Mutating a minibinder against a PEP-CTERM domain protein

A single histidine, set in a glycine-rich loop beside a β-strand, is the most distinctive residue of this site. The target is a PEP-CTERM protein-sorting domain-containing protein from Planctomycetota, possibly just one domain of it. Every structure and binding change described here is a computer prediction, not a measurement.

Target sequence: MTLRGGTTRMSNGAGIHGVEGVIDLSNHAALLTRFITDSTVSLSDESTLRFYGGDQPVVESTIDLRSFDAVVLFNNETPDDFLLEHLSKFTVFGAPAEEGVNIRVTTFNGVLGAQVQALAVPEPSSVAVYAALSLGLFVRRRRC

Starting binder, 68 residues: SDLDNYDSDVDLREGYVNGEKVYVFDLTLTDKNGKKYTKDVYLSEKEYYSSHEVVFLKLEDLADEIEQ

Folding the sequences together gives this model.
């Protein structure tokens, strides 16, 4: 399934029942659902995936963030709940999600929910990597 | 079909036909002018749990009917 625009809402008991499902969201497409099962989801551009249900929103599914402007929203899963229950289900540009490295989780819906996005860092330069490595080596040498 | 040009709403309710449980999906497409198109789709329990794309295929069918 591919959505490149519009808002699609799965209301009440309606959700995404996958059998090796593939879901692609791009442009400004928004998908609002209670849950997703057995699916691979990719978000690009300024697309949105929003979970407005509480119980088991992401089951046997993976979610790939392919842009810095794509967003996943949980109405009723706090950032701590997300980190505990769902972080391992996310990839960022195909790499495993690591909070503070390539993915950021903030509050949404007051303190009840979570907003999940690819971490927008300044374009990493070889300088930033070499600076971190050099600082580590420099600190070791000075301490010893 | 081109769902990209619509806002879609899919509402689920349960029903019974001849004593057999069915899932009833009330589909609504809203075009860019705000005109709404509705359709009810009945799925057996087996159909509902067999593929996530069934509901989206029905939405696409509705979009195709509008665009003919």
């Amino acid at each position: 399934m591919t959505l490149r625009g519009g808002t699609t809402r799965m209301s009440n008991g309606a959700g995404i029942h996958g059998v090796e499902g593939v879901i692609d969201l791009s442009n400004h497409a928004a998908l609002l659902t209670r849950f997703i099962t057995d699916s691979t989801v990719s978000l690009s551009d300024e697309s949105t995936l929003r979970f407005y249900g509480g119980d088991q929103p992401v089951v046997e599914s993976t979610i790939d963030l392919r842009s810095f402007d794509a967003v996943v929203l949980f109405n009723n899963e706090t950032p701590d709940d997300f980190l505990l229950e769902h972080l391992s289900k996310f990839t960022v540009f195909g790499a495993p999600a690591e909070e503070g490295v390539n993915i950021r989780v903030t509050t949404f819906n007051g303190v009840l929910g979570a907003q999940v996005q690819a971490l927008a860092v300044p374009e990493p330069s070889s300088v930033a990597v070499y600076a971190a490595l050099s600082l580590g080596l420099f600190v070791r040498r000075r301490r010893c | 079909s081109d769902l990209d040009n619509y806002d879609s709403d899919v509402d689920l309710r349960e029903g019974y036909v001849n004593g057999e449980k069915v899932y009833v999906f009330d589909l609504t497409l809203t075009d860019k002018n705000g005109k709404k198109y509705t359709k009810d789709v009945y799925l057996s329990e087996k159909e509902y749990y067999s593929s996530h794309e069934v509901v989206f295929l029905k939405l696409e069918d509705l979009a195709d009917e509008i665009e003919q």

At the start, the binder's first strand pairs with the target strand from Thr7 to Ser11, and its two helices meet the loop carrying that histidine, His17. All mutations are in the binder, and each design is built on and compared with the baseline, the best design so far.

1. The first design combines Asp4Ile, Val10Leu, Ser50Ala and Phe56Tyr. Loop residue Asp4 forms a salt bridge with target Arg4, and Ser50 grazes target Val19. Val10, in the first strand, and Phe56, in the second helix, both rest on target Met10. The set is predicted to weaken binding greatly, and no reliable pose emerges. Losing the charge pair or crowding Met10 could be responsible.

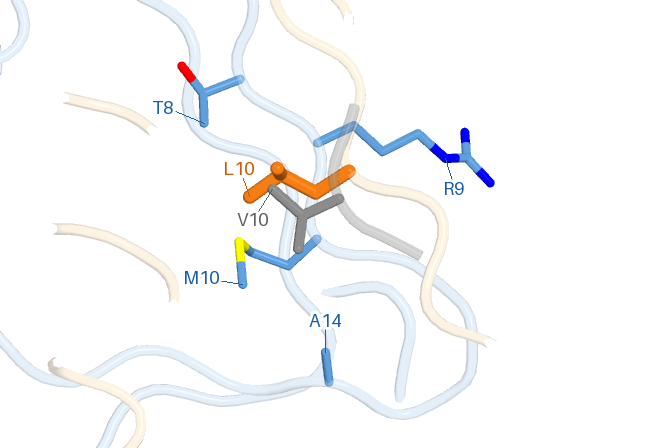
Val10Leu near target Thr8, Arg9, Met10 and Ala14, with the old side chain gray, the new one orange and target residues blue. Only one of the repeated predictions is pictured each time, with dashes for its possible hydrogen bonds; a bond that most other predictions lack is treated as absent in the text.

2. Asp4His replaces the partner of target Arg4, while Tyr6Asn changes a loop residue that brushes target Gly6 and Thr7. This is expected to hurt badly, and again the binder cannot be placed with confidence. Both designs lacking Asp4 fare alike, suggesting that its negative charge matters, though neither changes it alone.

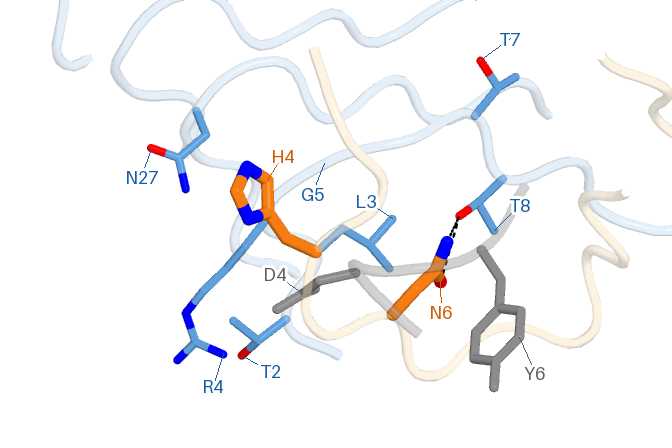
Asp4His and Tyr6Asn near target Arg4, Gly5 and Thr7.

3. Ser8Arg comes with Ser51Asp. Ser8 pairs its backbone with target Thr7 and Arg9 and lies against Thr8; Ser51, in the second helix, only skims target His17 and Val19. The design comes out ahead in the prediction and becomes the baseline. Arg8 keeps the pairing and adds hydrogen bonds to target Thr8 and the Gly5 backbone, while Asp51 makes no lasting contact. Arginine's reach is the likelier source of the gain.

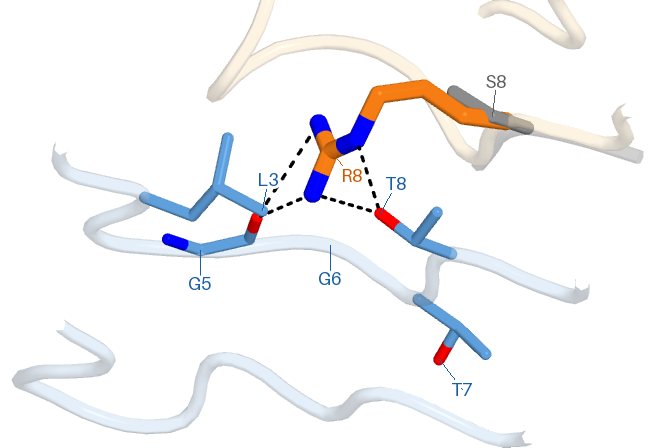
Ser8Arg near target Gly5, Thr7 and Thr8.

4. Asp7Tyr alters a first-strand residue that hydrogen-bonds to the backbone of target Thr7, and Tyr48Gln alters a first-helix residue lying against target His17. Together they are predicted to be harmful. Tyr7 leans on Thr7 without the hydrogen bond, and Gln48 leaves His17. Either loss could explain the result.

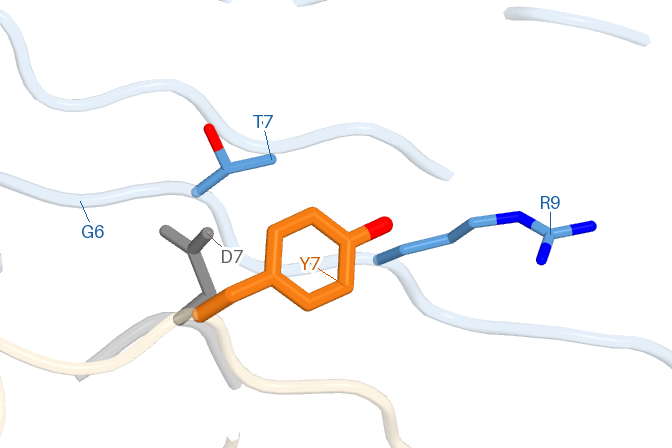
Asp7Tyr near target Gly6, Thr7 and Arg9.

5. Next come Asn18Asp, Ser50Asn and His52Leu. Loop residues Asn18 and Ser50 have no persistent target contact, and His52, in the second helix, now touches only target Gly21. The trio is predicted to strengthen binding greatly and is carried forward. Leu52 nestles among target Met1, Ile16, Gly18, Gly21 and Ile23, a largely nonpolar patch suited to leucine. Asn50 hydrogen-bonds to the target's Val19 backbone, and binder residues 48, 51 and 52 all gain backbone hydrogen bonds with His17. Asp18 stays off the interface, so positions 50 and 52 probably share the credit.

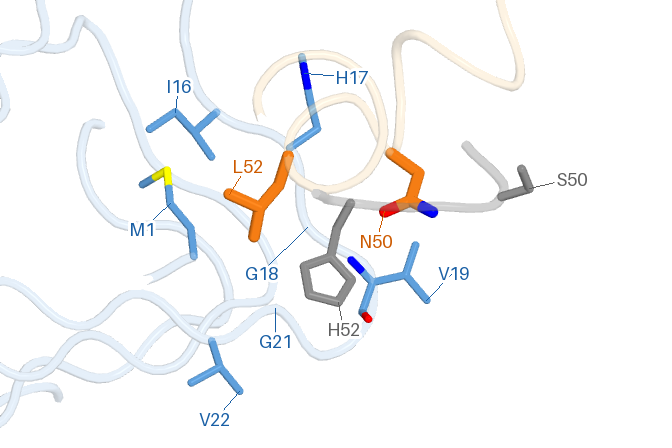
His52Leu and Ser50Asn near target Met1, Ile16, His17 and Val19.

6. Asp7Gln, Arg8Tyr, Asp51Gln and Leu52Ser change both halves of the interface. Asp7 and Arg8 hold the target strand around Thr7, Asp51 bonds to target His17, and Leu52 covers the nonpolar patch. The combination is predicted to destabilize the complex severely, leaving no trustworthy pose. Serine is probably too small and polar for the patch, but any of the four could contribute.

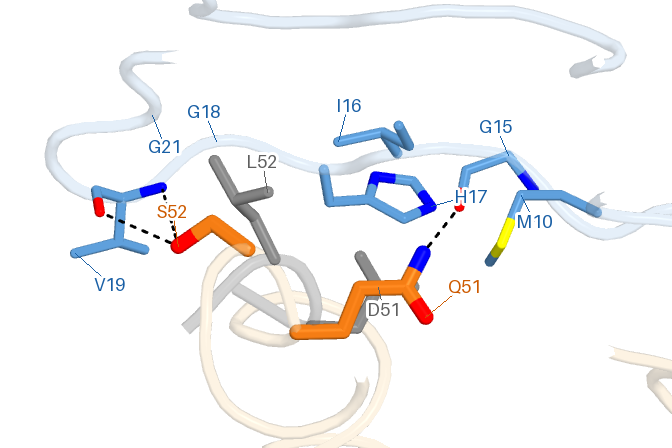
Leu52Ser and Asp51Gln near target Ile16, His17 and Gly18.

7. Asp9Glu, Val17Lys and Asp40Glu all fall in binder strands. Asp9 lightly touches target Arg9, and the other two make no regular contact. The set is predicted to be harmless but no improvement, so the baseline stands. Glu9 reaches target Ser11 with a hydrogen bond, while binder Leu12 loses its backbone bond to that residue; the two effects may cancel.

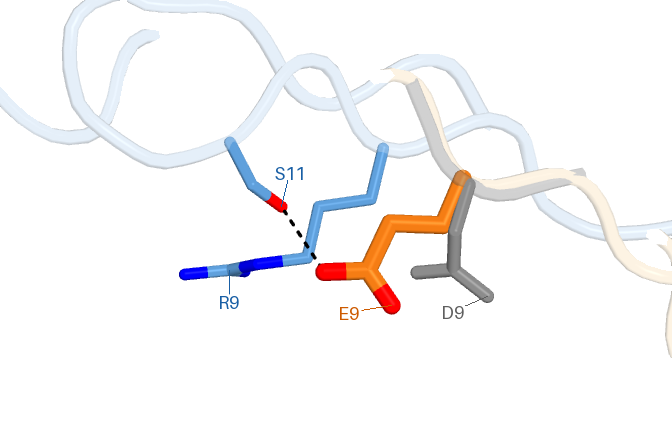
Asp9Glu near target Arg9 and Ser11.

8. Asp9Glu, beside target Arg9, now accompanies Leu12Pro. Leu12, in the first strand, bonds through its backbone to target Ser11 and Asn12 and rests on Ala14. The pair comes out behind in the prediction. Pro12 keeps only the Ala14 contact, and binder Tyr48 and Tyr49 slip off target His17. Since Glu9 appears tolerated in design 7, the suspect is proline, which has no backbone NH and fits strands poorly.

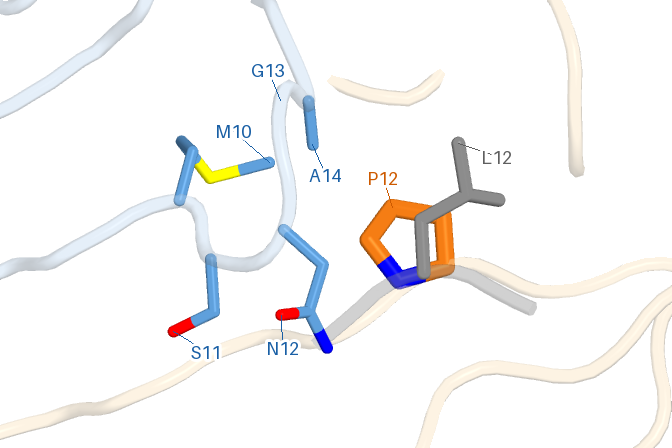
Leu12Pro near target Ser11, Asn12 and Ala14.

9. This design carries Arg8Val, Tyr48Gln, Asn50Ala and Leu52Tyr. The old residues engage, respectively, target Gly5 and the adjoining strand, His17, Val19 and the nonpolar patch. A large weakening of binding is predicted. Val8 keeps the strand pairing but loses arginine's extra bonds, Gln48 and Ala50 give up their partners, and Tyr52 misses target Gly21 and Ile23. Binder Asp51 also loses much of its hold on His17, so the damage is probably cumulative.

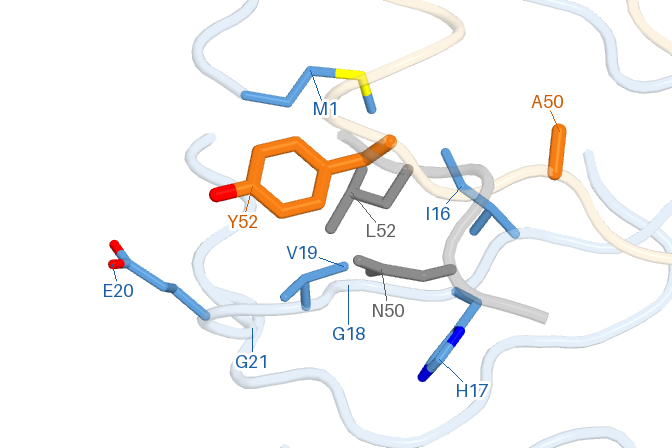
Leu52Tyr and Asn50Ala near target Met1, Ile16, His17 and Val19.

10. Leu3Met, Phe25Tyr, Tyr49Lys and Leu57Gly are spread across the binder. Tyr49, in the first helix, lies against target His17, and Phe25, in the second strand, grazes target Ala14. Loop residue Leu3 and second-helix Leu57 have no stable contact. The set is expected to help and becomes the baseline. Met3, Tyr25 and Lys49 only brush the target, Gly57 stays clear, and binder Phe56 gains packing on target Ile16. These modest shifts do not clearly explain the gain.

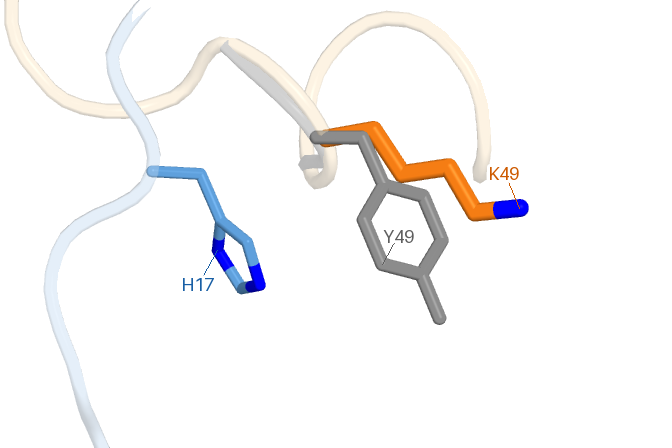
Tyr49Lys beside target His17.

11. Tyr6Trp enlarges a loop residue skimming target Gly6, and Arg8Gln shortens the side chain that bonds to target Gly5 and Thr8. The pair is expected to hurt. Trp6 remains peripheral, while Gln8 keeps the strand pairing and the Thr8 bond but loses Gly5. That fits the idea that arginine's reach to this backbone is useful, although tryptophan cannot be excluded as a cause.

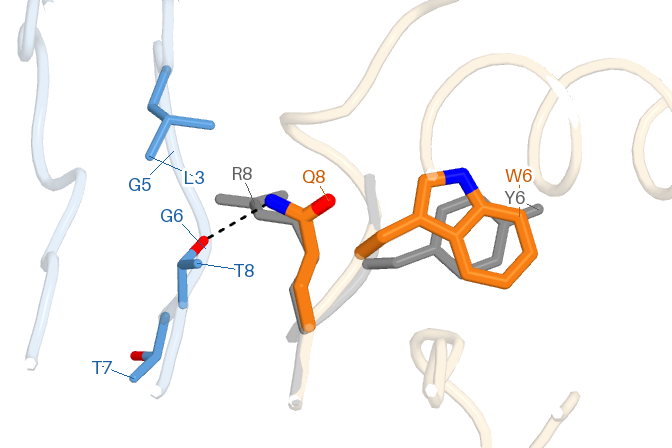
Arg8Gln and Tyr6Trp near target Gly5, Gly6 and Thr8.

12. Lys49Gln and Asn50Leu change neighbors facing the target loop. Lys49 touches it lightly from His17 to Val19, and Asn50 bonds to the Val19 backbone. The design comes out far behind in the prediction. Gln49 still grazes His17, but Leu50 loses contact, and binder Tyr48 and Asp51 each lose a backbone bond with His17. Leucine's side chain cannot hydrogen-bond, which suggests that asparagine helps hold this whole segment in place.

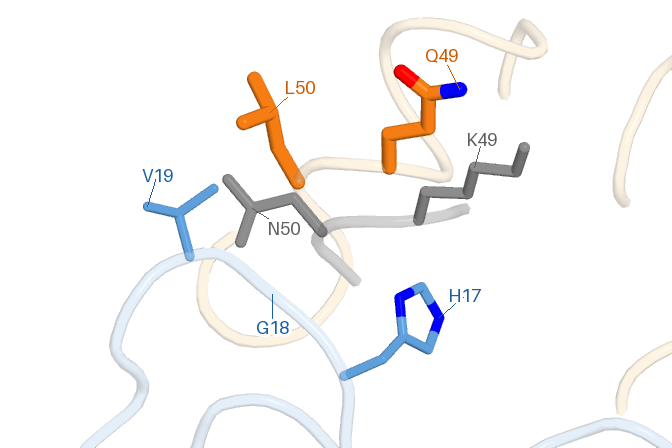
Asn50Leu and Lys49Gln near target His17, Gly18 and Val19.

13. Arg8Pro, Asp9Arg and Glu53Leu arrive together. Arg8 pairs with the target strand, Asp9 skims target Arg9, and second-helix Glu53 skims target Met1. They are predicted to be very harmful, and no dependable pose is found. Proline would interrupt the strand pairing, and the new arginine might repel the target's own Arg9.

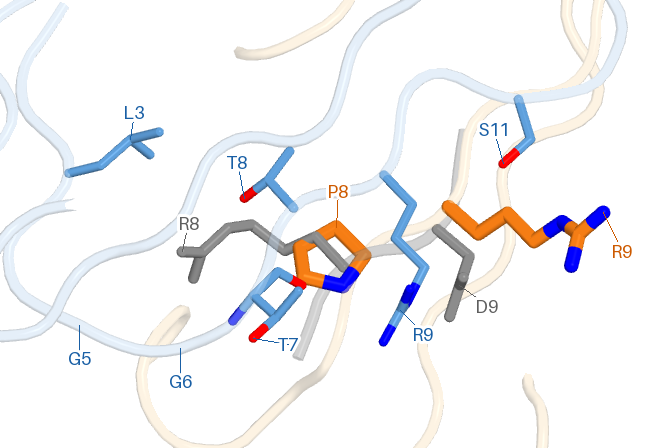
Arg8Pro and Asp9Arg near target Thr7, Thr8 and Arg9.

14. Leu12Phe is combined with Tyr48Asn and Lys49Asn. Leu12 contacts target Ser11, Asn12 and Ala14, Tyr48 lies on target His17, and Lys49 brushes the same loop. The prediction is a strongly destabilized complex. Phe12 packs against target Gly13 and Ala14 but loses its backbone bonds, Asn48 leaves His17, and binder Asn50 releases Val19. As with glutamine earlier, an amide at position 48 seems a poor substitute for the ring.

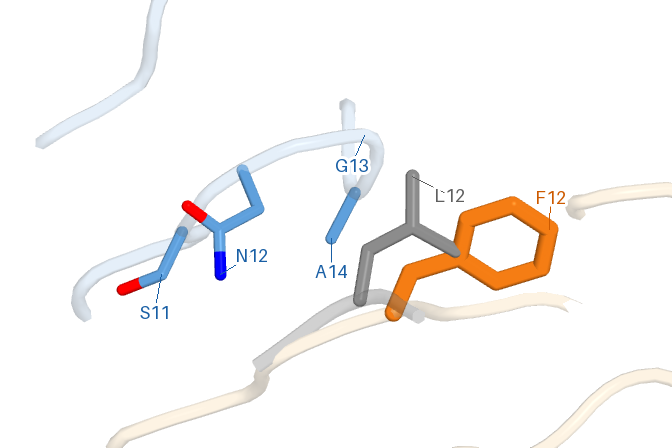
Leu12Phe near target Ser11, Gly13 and Ala14.

15. Here the mutations are Tyr25Gly, Asn50Gln and Glu53Met. Tyr25 grazes target Ala14 and Gly15, Asn50 holds target Val19, and Glu53 just reaches target Met1. Binding is predicted to weaken. Met53 packs on Met1, but Gly25 touches nothing, Gln50 loses the Val19 hydrogen bond, and binder Tyr48 and Asp51 each lose a His17 bond. Glutamine may be too long for position 50, and glycine may loosen the binder's sheet.

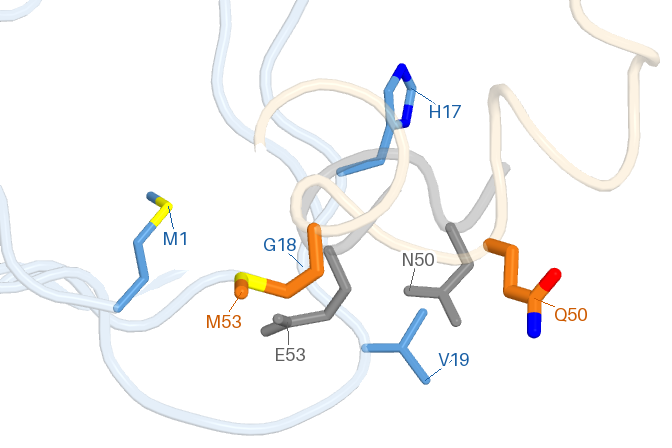
Asn50Gln and Glu53Met near target Met1, His17 and Val19.

16. Val10Ser and Leu12Tyr both lie in the first strand, where the old residues pair with the target backbone and rest on its Met10 and Ala14, respectively. The two are expected to hurt considerably. Ser10 keeps valine's contacts and Tyr12 loses only the Ser11 bond, so contacts alone do not account for so large a drop. Polar serine may cover Met10 poorly, and it favors strands less than valine does.

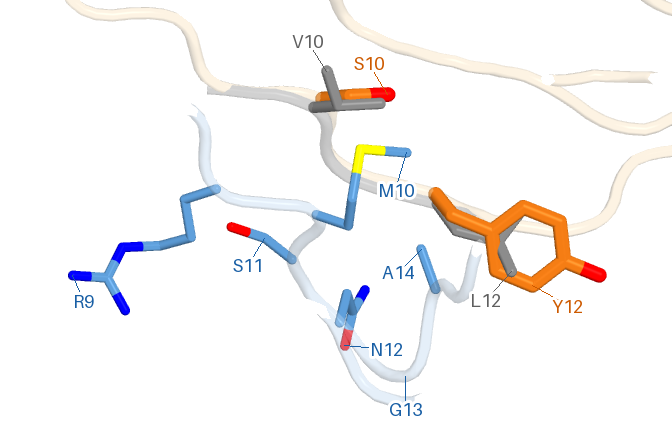
Val10Ser and Leu12Tyr near target Met10, Ser11 and Ala14.

17. This design combines Asp7Glu, Lys49Leu, Asp51Ser and Leu52Phe. Asp7 bonds to target Thr7, Lys49 skims the histidine loop, Asp51 grips target His17, and Leu52 fills the nonpolar patch. It comes out behind in the prediction. Glu7 adds contacts and Phe52 keeps all of leucine's, but Leu49 and Ser51 hardly reach His17, and binder Asn50 loses its Val19 hydrogen bond. The thinner network along the loop is the likely cost.

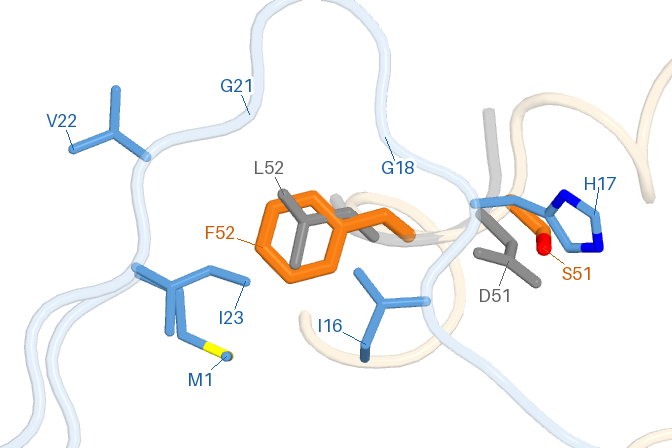
Leu52Phe and Asp51Ser near target Ile16, His17 and Ile23.

The best design is design 10, predicted to bind far more strongly than the start, with a confidently modelled interface. It carries Ser8Arg and Ser51Asp from design 3; Asn18Asp, Ser50Asn and His52Leu from design 5; and its own Leu3Met, Phe25Tyr, Tyr49Lys and Leu57Gly.

Final binder: SDMDNYDRDVDLREGYVDGEKVYVYDLTLTDKNGKKYTKDVYLSEKEYKNDLEVVFGKLEDLADEIEQ

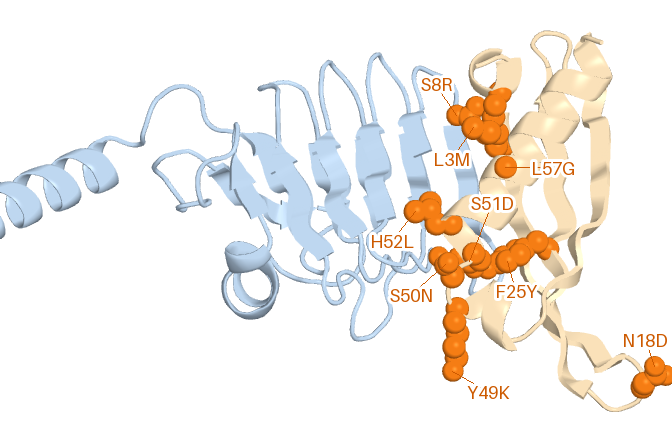
The final complex, with the target pale blue, the binder pale orange and side chains that differ from the start as orange spheres.

Because the mutations come in groups, the preferences at single positions are inferences. Along the target strand, the predictions favor unbroken backbone pairing through binder positions 8, 10 and 12. They favor arginine at 8 to reach target Gly5, and aliphatic side chains at 10 and 12 over target Met10 and Ala14. Aspartates at binder positions 4 and 7 suit the target's Arg4 and Thr7.

Around the histidine loop, the predictions favor binder Tyr48 and Asp51 against target His17, and a short amide, Asn50, bonding to the target's Val19 backbone. Binder Leu52 suits the patch formed by target Met1, Ile16 and Ile23, with binder Phe56 packing alongside. They disfavor proline in the pairing strand, small polar residues at 10 or 52, aromatic rings at 12, loss of the acid at 4 or the ring at 48, and replacements at 50 or 51 that break the hydrogen bonds to the loop.